# Mutating an antibody Fv against a Bacteroidota ester cyclase

Target, an ester cyclase from Bacteroidota (possibly one domain of it): MIQFITGFHRAFSNISVQIHEVIGEANKVSLRKTITATHTGAFMGKAPTGKKVEMNVIEIDVLKDGRITDHWSRNDFMQVVQTL

Starting Fv, with each chain (H: heavy, L: light) numbered sequentially: VH: EVQLVQSGAEVKKPGESLKISCQAFGYTFTDYAIEWIRQMPGQGLEWIGLISSKYSIINYNENFKGQATLSADKSSSTAYLQWSSLKASDTAMYFCARAYMEYYLRSTLDYWGQGTMVTVSS VL: DVVMTQTPLSLPVTPGEPASISCTSGQSISESNPLYSLHWYLQKPGQSPKLLIYKISNRFSGVPDRFSGSGSGTDFTLKISRVEAEDVGVYFCSQASIVLVTFGQGTKLEIK

Predicted structure:
Amino acid sequence: MIQFITGFHRAFSNISVQIHEVIGEANKVSLRKTITATHTGAFMGKAPTGKKVEMNVIEIDVLKDGRITDHWSRNDFMQVVQTL
Amino acid sequence: EVQLVQSGAEVKKPGESLKISCQAFGYTFTDYAIEWIRQMPGQGLEWIGLISSKYSIINYNENFKGQATLSADKSSSTAYLQWSSLKASDTAMYFCARAYMEYYLRSTLDYWGQGTMVTVSS
Amino acid sequence: DVVMTQTPLSLPVTPGEPASISCTSGQSISESNPLYSLHWYLQKPGQSPKLLIYKISNRFSGVPDRFSGSGSGTDFTLKISRVEAEDVGVYFCSQASIVLVTFGQGTKLEIK
Repeated sequence: MIQFITGFHRAFSNISVQIHEVIGEANKVSLRKTITATHTGAFMGKAPTGKKVEMNVIEIDVLKDGRITDHWSRNDFMQVVQTL
Repeated sequence: EVQLVQSGAEVKKPGESLKISCQAFGYTFTDYAIEWIRQMPGQGLEWIGLISSKYSIINYNENFKGQATLSADKSSSTAYLQWSSLKASDTAMYFCARAYMEYYLRSTLDYWGQGTMVTVSS
Repeated sequence: DVVMTQTPLSLPVTPGEPASISCTSGQSISESNPLYSLHWYLQKPGQSPKLLIYKISNRFSGVPDRFSGSGSGTDFTLKISRVEAEDVGVYFCSQASIVLVTFGQGTKLEIK
């Protein structure tokens, strides 16, 4: 989601989210999105590279009373790390 | 009072680029998205895309990817629409509008700018 | 792609009489649906569009109570109980989501 991870924000800046698809039924929503960012901080023992990265995410959110109460996701972050 | 003020009308030649500004007043700029809509002469409304500083989201109408670029400057409460390589068919009134977003997913365009007329001719 | 279809496209009305505009969406919409919302806008001659009705039936601030919205599923209606001269313009229905906003073709309301 927009506040996806705390460690991610420390190592990556200029975060931008593009939402490609939304599918929903009842109180469940599925999203396909792309997160772009710049590697500006230390991450997993690597010094900042300044590289722009692109992470693809599929998630399911459960909504109740205007809030997300459950969240599941899969992403290609490990492939992104290999490019640093 | 909520107000969106757009930059003035422009006359362009085919192949030129465009940058329109939309300055927000009367509310906290980062709490709302800005959406862009155009209206060709005598025609209906066509959505270009949105930019949300609150959620770090930029989305485009698929028809305008590669042509339209949205950006924002939080310090001046200003959103920008850039359009590359204009064609005569891009002649239109361009609007920005403030969007209230529910669940970060659906939006309501509650206040609109005055529009920026862009004429593209040889 | 979500197609919004409005009828009629032209609506001449005698002042004081009611008017009704229909909008059919390509997607099912409800007030509780988190993905899509349905709105109505009025563009008076020479002006920007202005919000009239949001989320099917809610009047925006300053909109007279002679305007009402209703509907469910894919079929929605904007009603004006007594048309006034100031109501002339083009009425647009719209579906809106984070990925796509589409508008109906517009209904031009005129005084005959």

The structures and binding effects described here are computed estimates, plausible but never measured.

## H:tyrosine 103 to proline

H:Tyr103, in CDR-H3, lay against Leu63 and Gly66 of the target (target residues carry no prefix). With proline there, predicted binding was essentially unchanged, and the starting Fv remained the parent sequence. The proline only grazed Ile68, while H:Leu105 and L:Pro34 let go of Val29. A new hydrogen bond from L:Tyr36 to the Val22 backbone may have offset the losses.

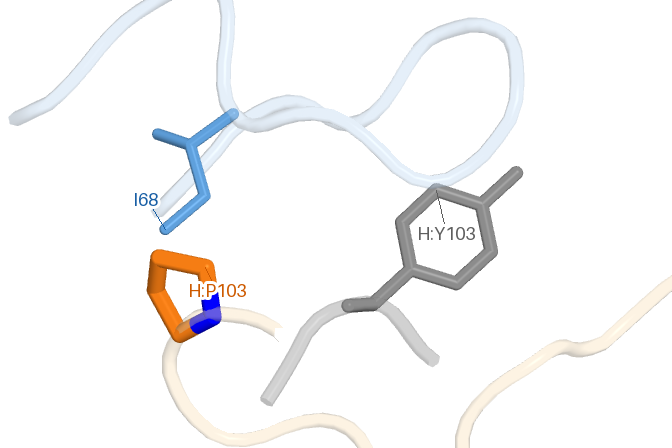
H:tyrosine 103 to proline near Ile68, with the old binder laid onto the new pose, the old side chain gray, the new one orange and the target blue. Here and below, any dashes link polar atoms that lie close in one sampled model; some don't hold up in repeat predictions, and the text doesn't count them.

## H:tyrosine 55 to isoleucine, H:tyrosine 103 to aspartate

H:Tyr55 in CDR-H2 only brushed Val17, whereas H:Tyr103 covered Leu63 and Gly66. Computed binding went down sharply, and the variant could not be placed reliably. A carboxylate would be a poor neighbor for leucine, but either mutation could have been responsible.

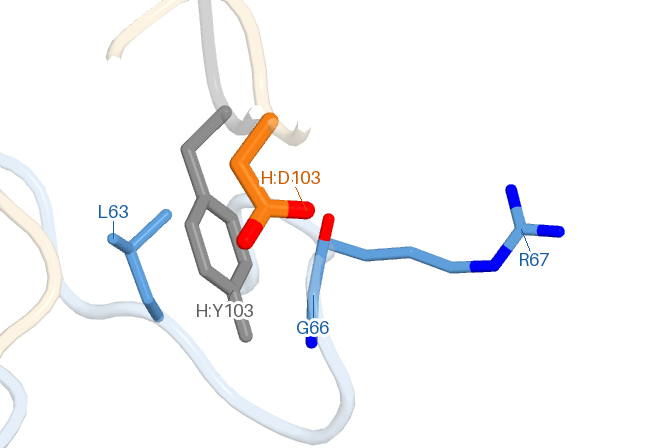
H:tyrosine 103 to aspartate, with Leu63, Gly66 and Arg67.

## H:tyrosine 104 to glycine, L:leucine 35 to lysine, L:isoleucine 98 to glutamine

H:Tyr104 packed against Leu31 and Ile68 and hydrogen-bonded to Asp61. L:Leu35 in CDR-L1 covered Val22, Ile23, Gly24 and Val29, and L:Ile98 in CDR-L3 touched Ile19. The combination was predicted to destabilize the complex severely, leaving no dependable pose. Removing a ring and putting polar groups against aliphatic strand residues probably cost too much hydrophobic contact.

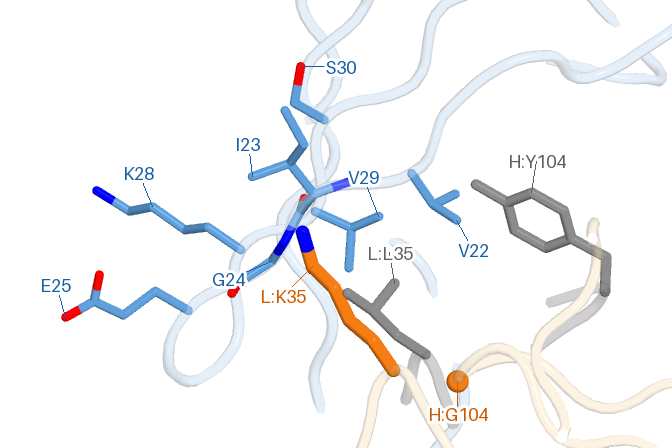
H:tyrosine 104 to glycine and L:leucine 35 to lysine, laid onto the parent's pose near Val22, Ile23, Gly24 and Val29.

## H:tyrosine 103 to serine

This mutation traded the ring over Leu63 and Gly66 for a small polar side chain. Predicted binding was reduced, and the pose became uncertain. Since proline had been tolerated, ring loss alone was an unlikely explanation; serine may have lacked proline's nonpolar surface or its restraint on the loop.

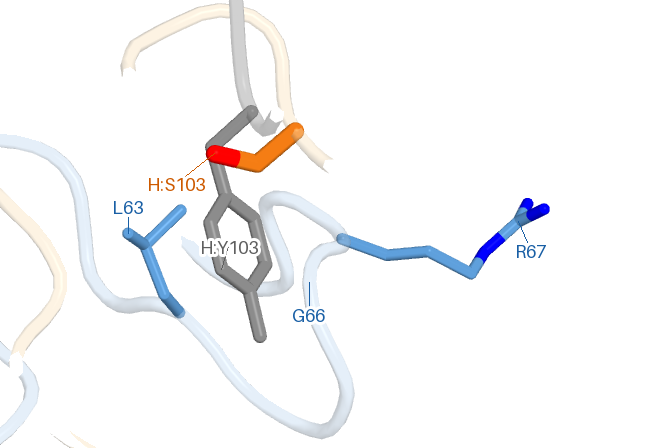
H:tyrosine 103 to serine beside Leu63, Gly66 and Arg67.

## H:serine 56 to methionine, H:tyrosine 104 to serine

H:Ser56 in CDR-H2 made a main-chain hydrogen bond with the backbone of Val17, and H:Tyr104 engaged Leu31, Asp61 and Ile68. The pair was predicted to weaken binding greatly, and no convincing complex emerged. Methionine could in principle keep a backbone bond, so I suspect the loss of the tyrosine, though it was not tested alone.

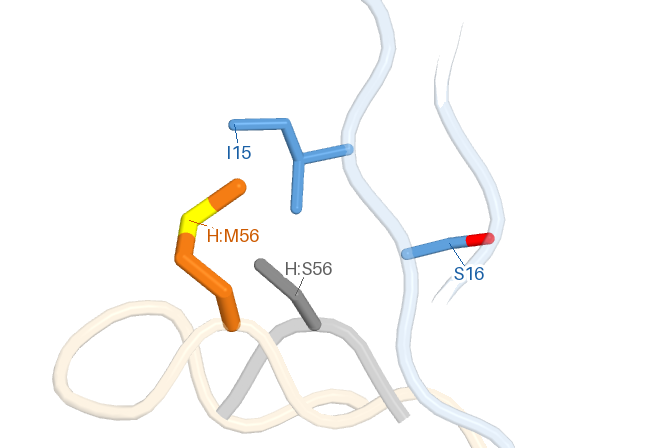
H:serine 56 to methionine next to Ile15 and Ser16.

## H:isoleucine 57 to tryptophan

H:Ile57 rested on Val17 and Ile19, between two CDR-H2 residues that hydrogen-bonded to the target's backbone. Computed binding fell with tryptophan, and the placement was unreliable. The indole was probably too bulky to let the two backbones stay close.

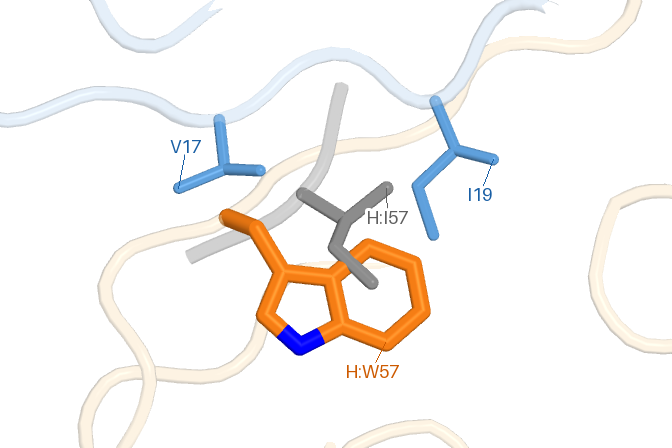
H:isoleucine 57 to tryptophan, with Val17 and Ile19.

## H:isoleucine 57 to tyrosine, H:tyrosine 104 to tryptophan, L:leucine 35 to isoleucine

The original residues touched Val17 and Ile19 (H:Ile57), Leu31, Asp61 and Ile68 (H:Tyr104), and Val22 through Gly24 plus Val29 (L:Leu35). Predicted binding was much reduced, with no trustworthy pose. Crowding at H:57 and loss of the hydroxyl that presumably bonded to Asp61 were both plausible causes.

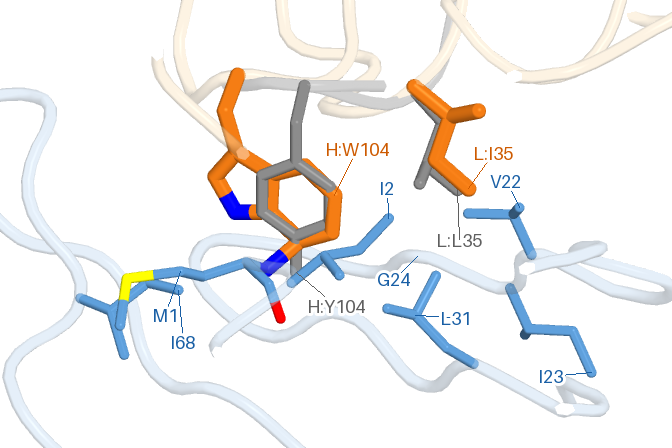
H:tyrosine 104 to tryptophan and L:leucine 35 to isoleucine, with Val22, Ile23, Leu31 and Ile68.

## H:isoleucine 57 to phenylalanine, H:tyrosine 103 to leucine

Both replacements were hydrophobic, at positions facing Val17 and Ile19 (H:Ile57) and Leu63 and Gly66 (H:Tyr103). The variant was predicted to destabilize the complex markedly and had no well-defined pose. Every aromatic tried at H:57 had now accompanied a loss, suggesting limited room, although the leucine may have contributed.

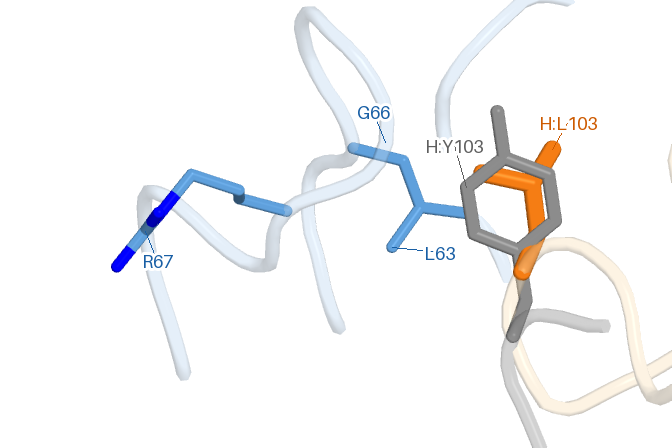
H:tyrosine 103 to leucine near Leu63, Gly66 and Arg67.

## H:serine 56 to histidine, H:isoleucine 57 to valine, L:isoleucine 98 to proline

H:Ser56 bonded to the Val17 backbone, H:Ile57 lay on Val17 and Ile19, and L:Ile98 also met Ile19. Computed binding went up, and this variant became the parent sequence.

H:His56 kept the backbone bond and added contact with the loop residue Ile15. H:Val57 retained both its partners, while L:Pro98 shifted to Val22. H:Tyr103 now lay against Glu59 and hydrogen-bonded to it and to Lys33, though H:Leu105 and L:Pro34 lost Val29 and L:Leu35 lost Ile23. The added contacts may have outweighed the losses, but no single mutation could be credited.

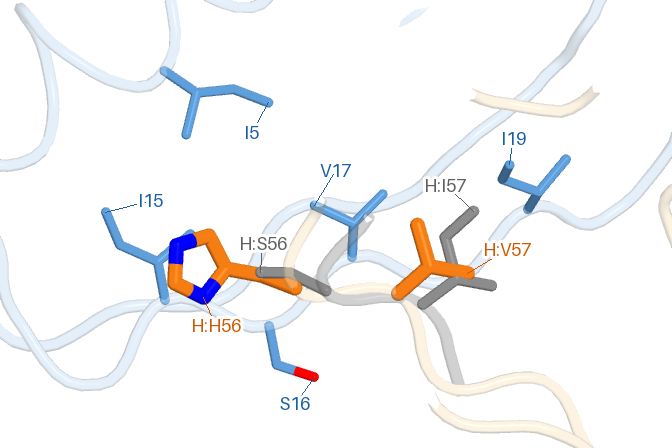
H:serine 56 to histidine and H:isoleucine 57 to valine, with Ile15, Val17 and Ile19.

## H:isoleucine 58 to lysine, H:glutamate 102 to tyrosine

H:Ile58 paired with Val17 through its backbone, and H:Glu102 in CDR-H3 formed a salt bridge with Arg67. Together the mutations were predicted to strengthen binding, and both were carried forward.

H:Lys58 made the same backbone bond. H:Tyr102 packed against Arg67 and Ile68 and hydrogen-bonded to the Ile68 backbone, and H:Tyr103 reached Leu31. An exposed salt bridge often contributes little, so a ring covering this strand may have been the better trade, though the two changes were not separated.

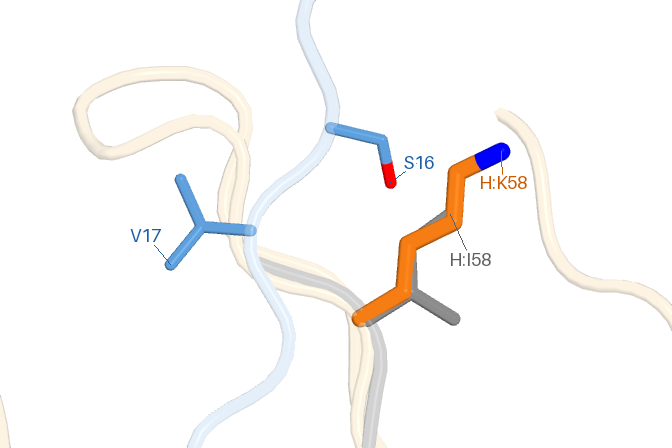
H:isoleucine 58 to lysine beside Ser16 and Val17.

## H:valine 57 to serine, H:tyrosine 103 to tryptophan, H:leucine 105 to isoleucine

H:Val57 covered Val17 and Ile19, and H:Leu105 skimmed Leu63 and Gly66. H:Tyr103 lay on Leu31, Glu59 and Ile68, with hydrogen bonds to Lys33 and Glu59. Computed binding dropped steeply.

The serine scarcely reached Val17, and the tryptophan kept only Ile68. H:Ile105 and L:Pro34 settled on Leu63 and H:Tyr104 on Ile19, but these gains apparently could not replace the lost packing and hydrogen bonds.

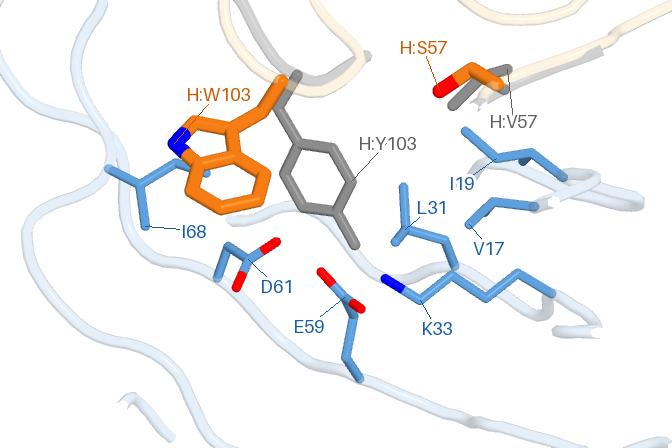
H:tyrosine 103 to tryptophan and H:valine 57 to serine, with Val17, Ile19, Lys33, Glu59 and Ile68.

## H:tyrosine 102 to proline

H:Tyr102 lay along Arg67 and Ile68 and bonded to the latter's backbone. Proline was predicted to weaken binding. It made no lasting contact with the target, although H:Leu105 gained Leu63. This single mutation supported a real role for the tyrosine in the model, probably through its reach to that strand.

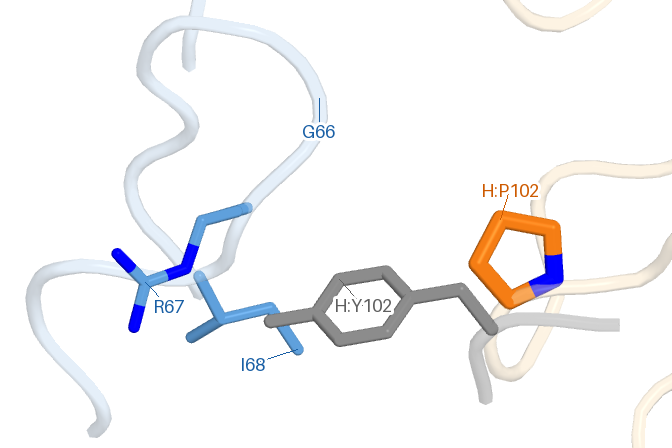
H:tyrosine 102 to proline near Gly66, Arg67 and Ile68.

## H:tyrosine 55 to glutamine, H:tyrosine 102 to alanine, L:proline 34 to threonine

H:Tyr55 and the CDR-L1 residue L:Pro34 made glancing contacts with Val17 and Leu63, respectively, while H:Tyr102 held Arg67 and Ile68. Predicted binding was greatly reduced. The glutamine still brushed Val17, but neither alanine nor threonine engaged the target, and H:Tyr103 lost Leu31. Truncating H:Tyr102 was the clearest loss, though the other mutations may have deepened it.

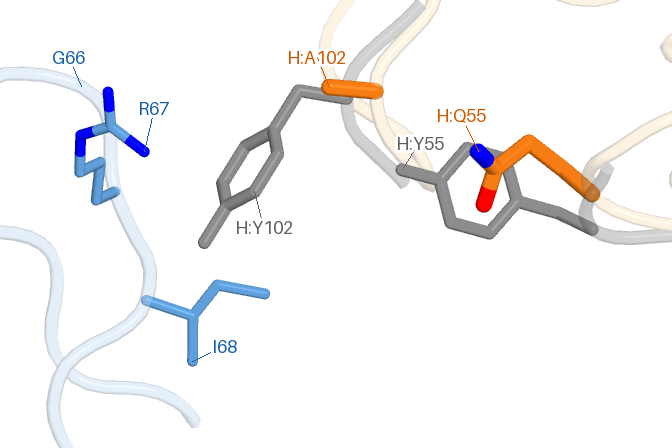
H:tyrosine 102 to alanine and H:tyrosine 55 to glutamine, with Gly66, Arg67 and Ile68.

## H:valine 57 to isoleucine, H:lysine 58 to isoleucine, L:valine 99 to isoleucine

H:Val57 touched Val17 and Ile19, H:Lys58 bonded to the Val17 backbone, and L:Val99 in CDR-L3 met Ile19. Computed binding stayed about level, so the parent sequence was kept. Each isoleucine reproduced its predecessor's contacts, while H:Leu105 gained Leu63 and H:Tyr103 lost Leu31. That the heavy-chain reversions were tolerated hinted that H:Val57 and H:Lys58 had not driven the earlier gains.

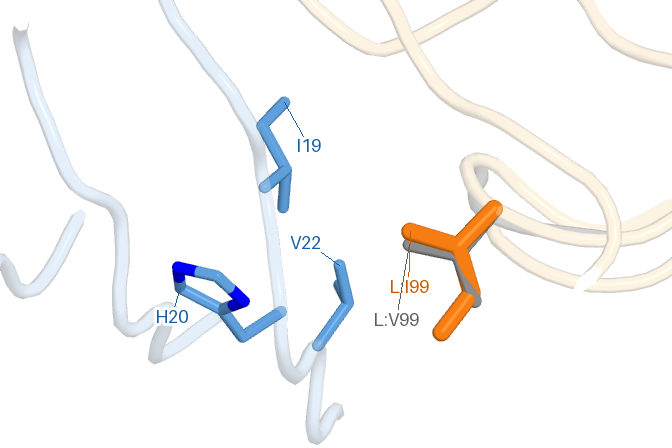
L:valine 99 to isoleucine, with Ile19, His20 and Val22.

## L:proline 98 to isoleucine

L:Pro98 rested on Val22, and this mutation restored the starting residue. It was predicted to stabilize the complex and entered the parent sequence.

L:Ile98 spanned Ile19 and Val22, probably because its branched side chain reached farther. L:Leu35 regained Ile23 and L:Tyr36 hydrogen-bonded to the Val22 backbone, though H:Tyr103 lost Leu31. The proline had likely been a passenger in the earlier triple variant.

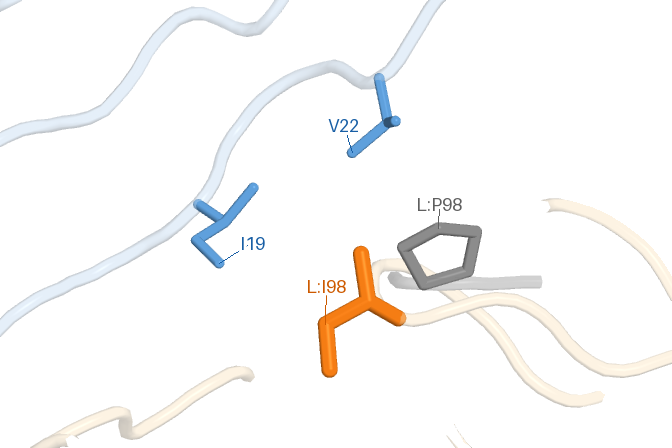
L:proline 98 to isoleucine beside Ile19 and Val22.

## H:histidine 56 to serine, H:tyrosine 102 to glutamate, L:isoleucine 29 to leucine

H:His56 bonded to the Val17 backbone and H:Tyr102 engaged Arg67 and Ile68; L:Ile29 in CDR-L1 had no persistent target contact. Computed binding went down. The serine preserved the backbone bond and the leucine stayed clear of the target, but the glutamate did not recover its salt bridge. Losing the tyrosine was the likeliest cause, though it was not isolated here.

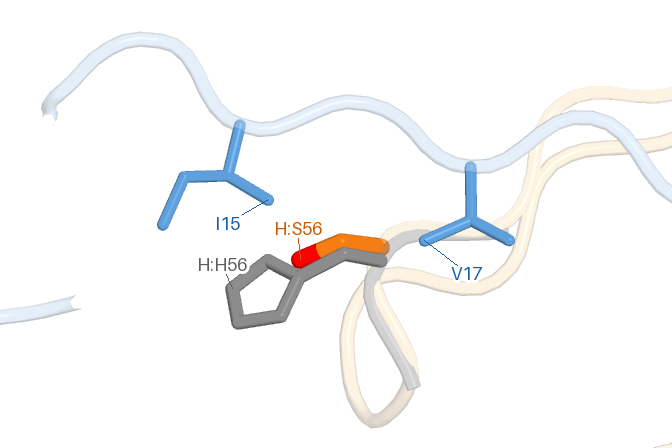
H:histidine 56 to serine near Ile15 and Val17.

## The final design and what the target wants

The best design was the variant that restored L:Ile98. It differed from the start by H:His56, H:Val57, H:Lys58 and H:Tyr102, had a confidently modelled interface, and was predicted to bind far more strongly.

Final sequence: VH: EVQLVQSGAEVKKPGESLKISCQAFGYTFTDYAIEWIRQMPGQGLEWIGLISSKYHVKNYNENFKGQATLSADKSSSTAYLQWSSLKASDTAMYFCARAYMYYYLRSTLDYWGQGTMVTVSS VL: DVVMTQTPLSLPVTPGEPASISCTSGQSISESNPLYSLHWYLQKPGQSPKLLIYKISNRFSGVPDRFSGSGSGTDFTLKISRVEAEDVGVYFCSQASIVLVTFGQGTKLEIK

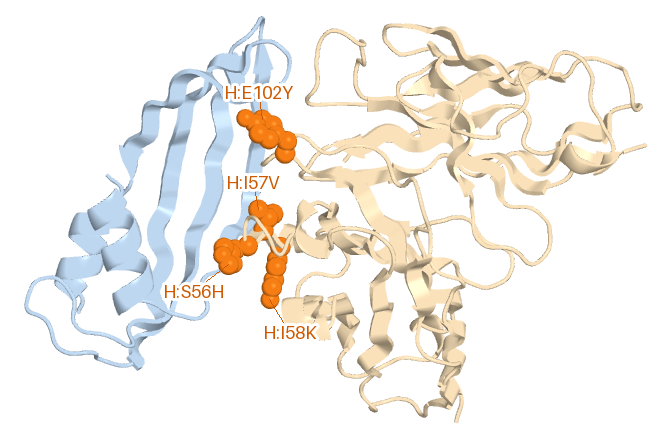
The whole final complex, with the target pale blue, the binder pale orange and side chains that differ from the start as orange spheres.

The predictions favored a binder that paired with exposed strand backbone and covered the neighboring aliphatic residues. In CDR-H2, H:56 and H:58 bonded to Val17 through the main chain, and H:Asn59 bonded to the Ile19 backbone. Histidine at H:56 was possibly helpful, H:58 accepted lysine or isoleucine, and H:57 suited valine or isoleucine.

In CDR-H3 they favored tyrosines, which combine packing with hydrogen bonding: H:Tyr102 at Arg67 and Ile68, H:Tyr103 at Lys33, Glu59 and Ile68, and H:Tyr104 at Asp61 and the patch of Val22, Val29, Leu31 and Ile68. The light chain supplied aliphatic cover from Ile19 to Ile23 through L:Leu35, L:Ile98 and valine or isoleucine at L:99, with L:Tyr36 bonding to the Val22 backbone.

The predictions argued against aromatics at H:57, small or acidic residues at H:102, and serine at H:103. Replacing H:Tyr104 or putting polar residues at H:57, L:35 or L:98 also looked unfavorable, though that evidence came only from combined mutations.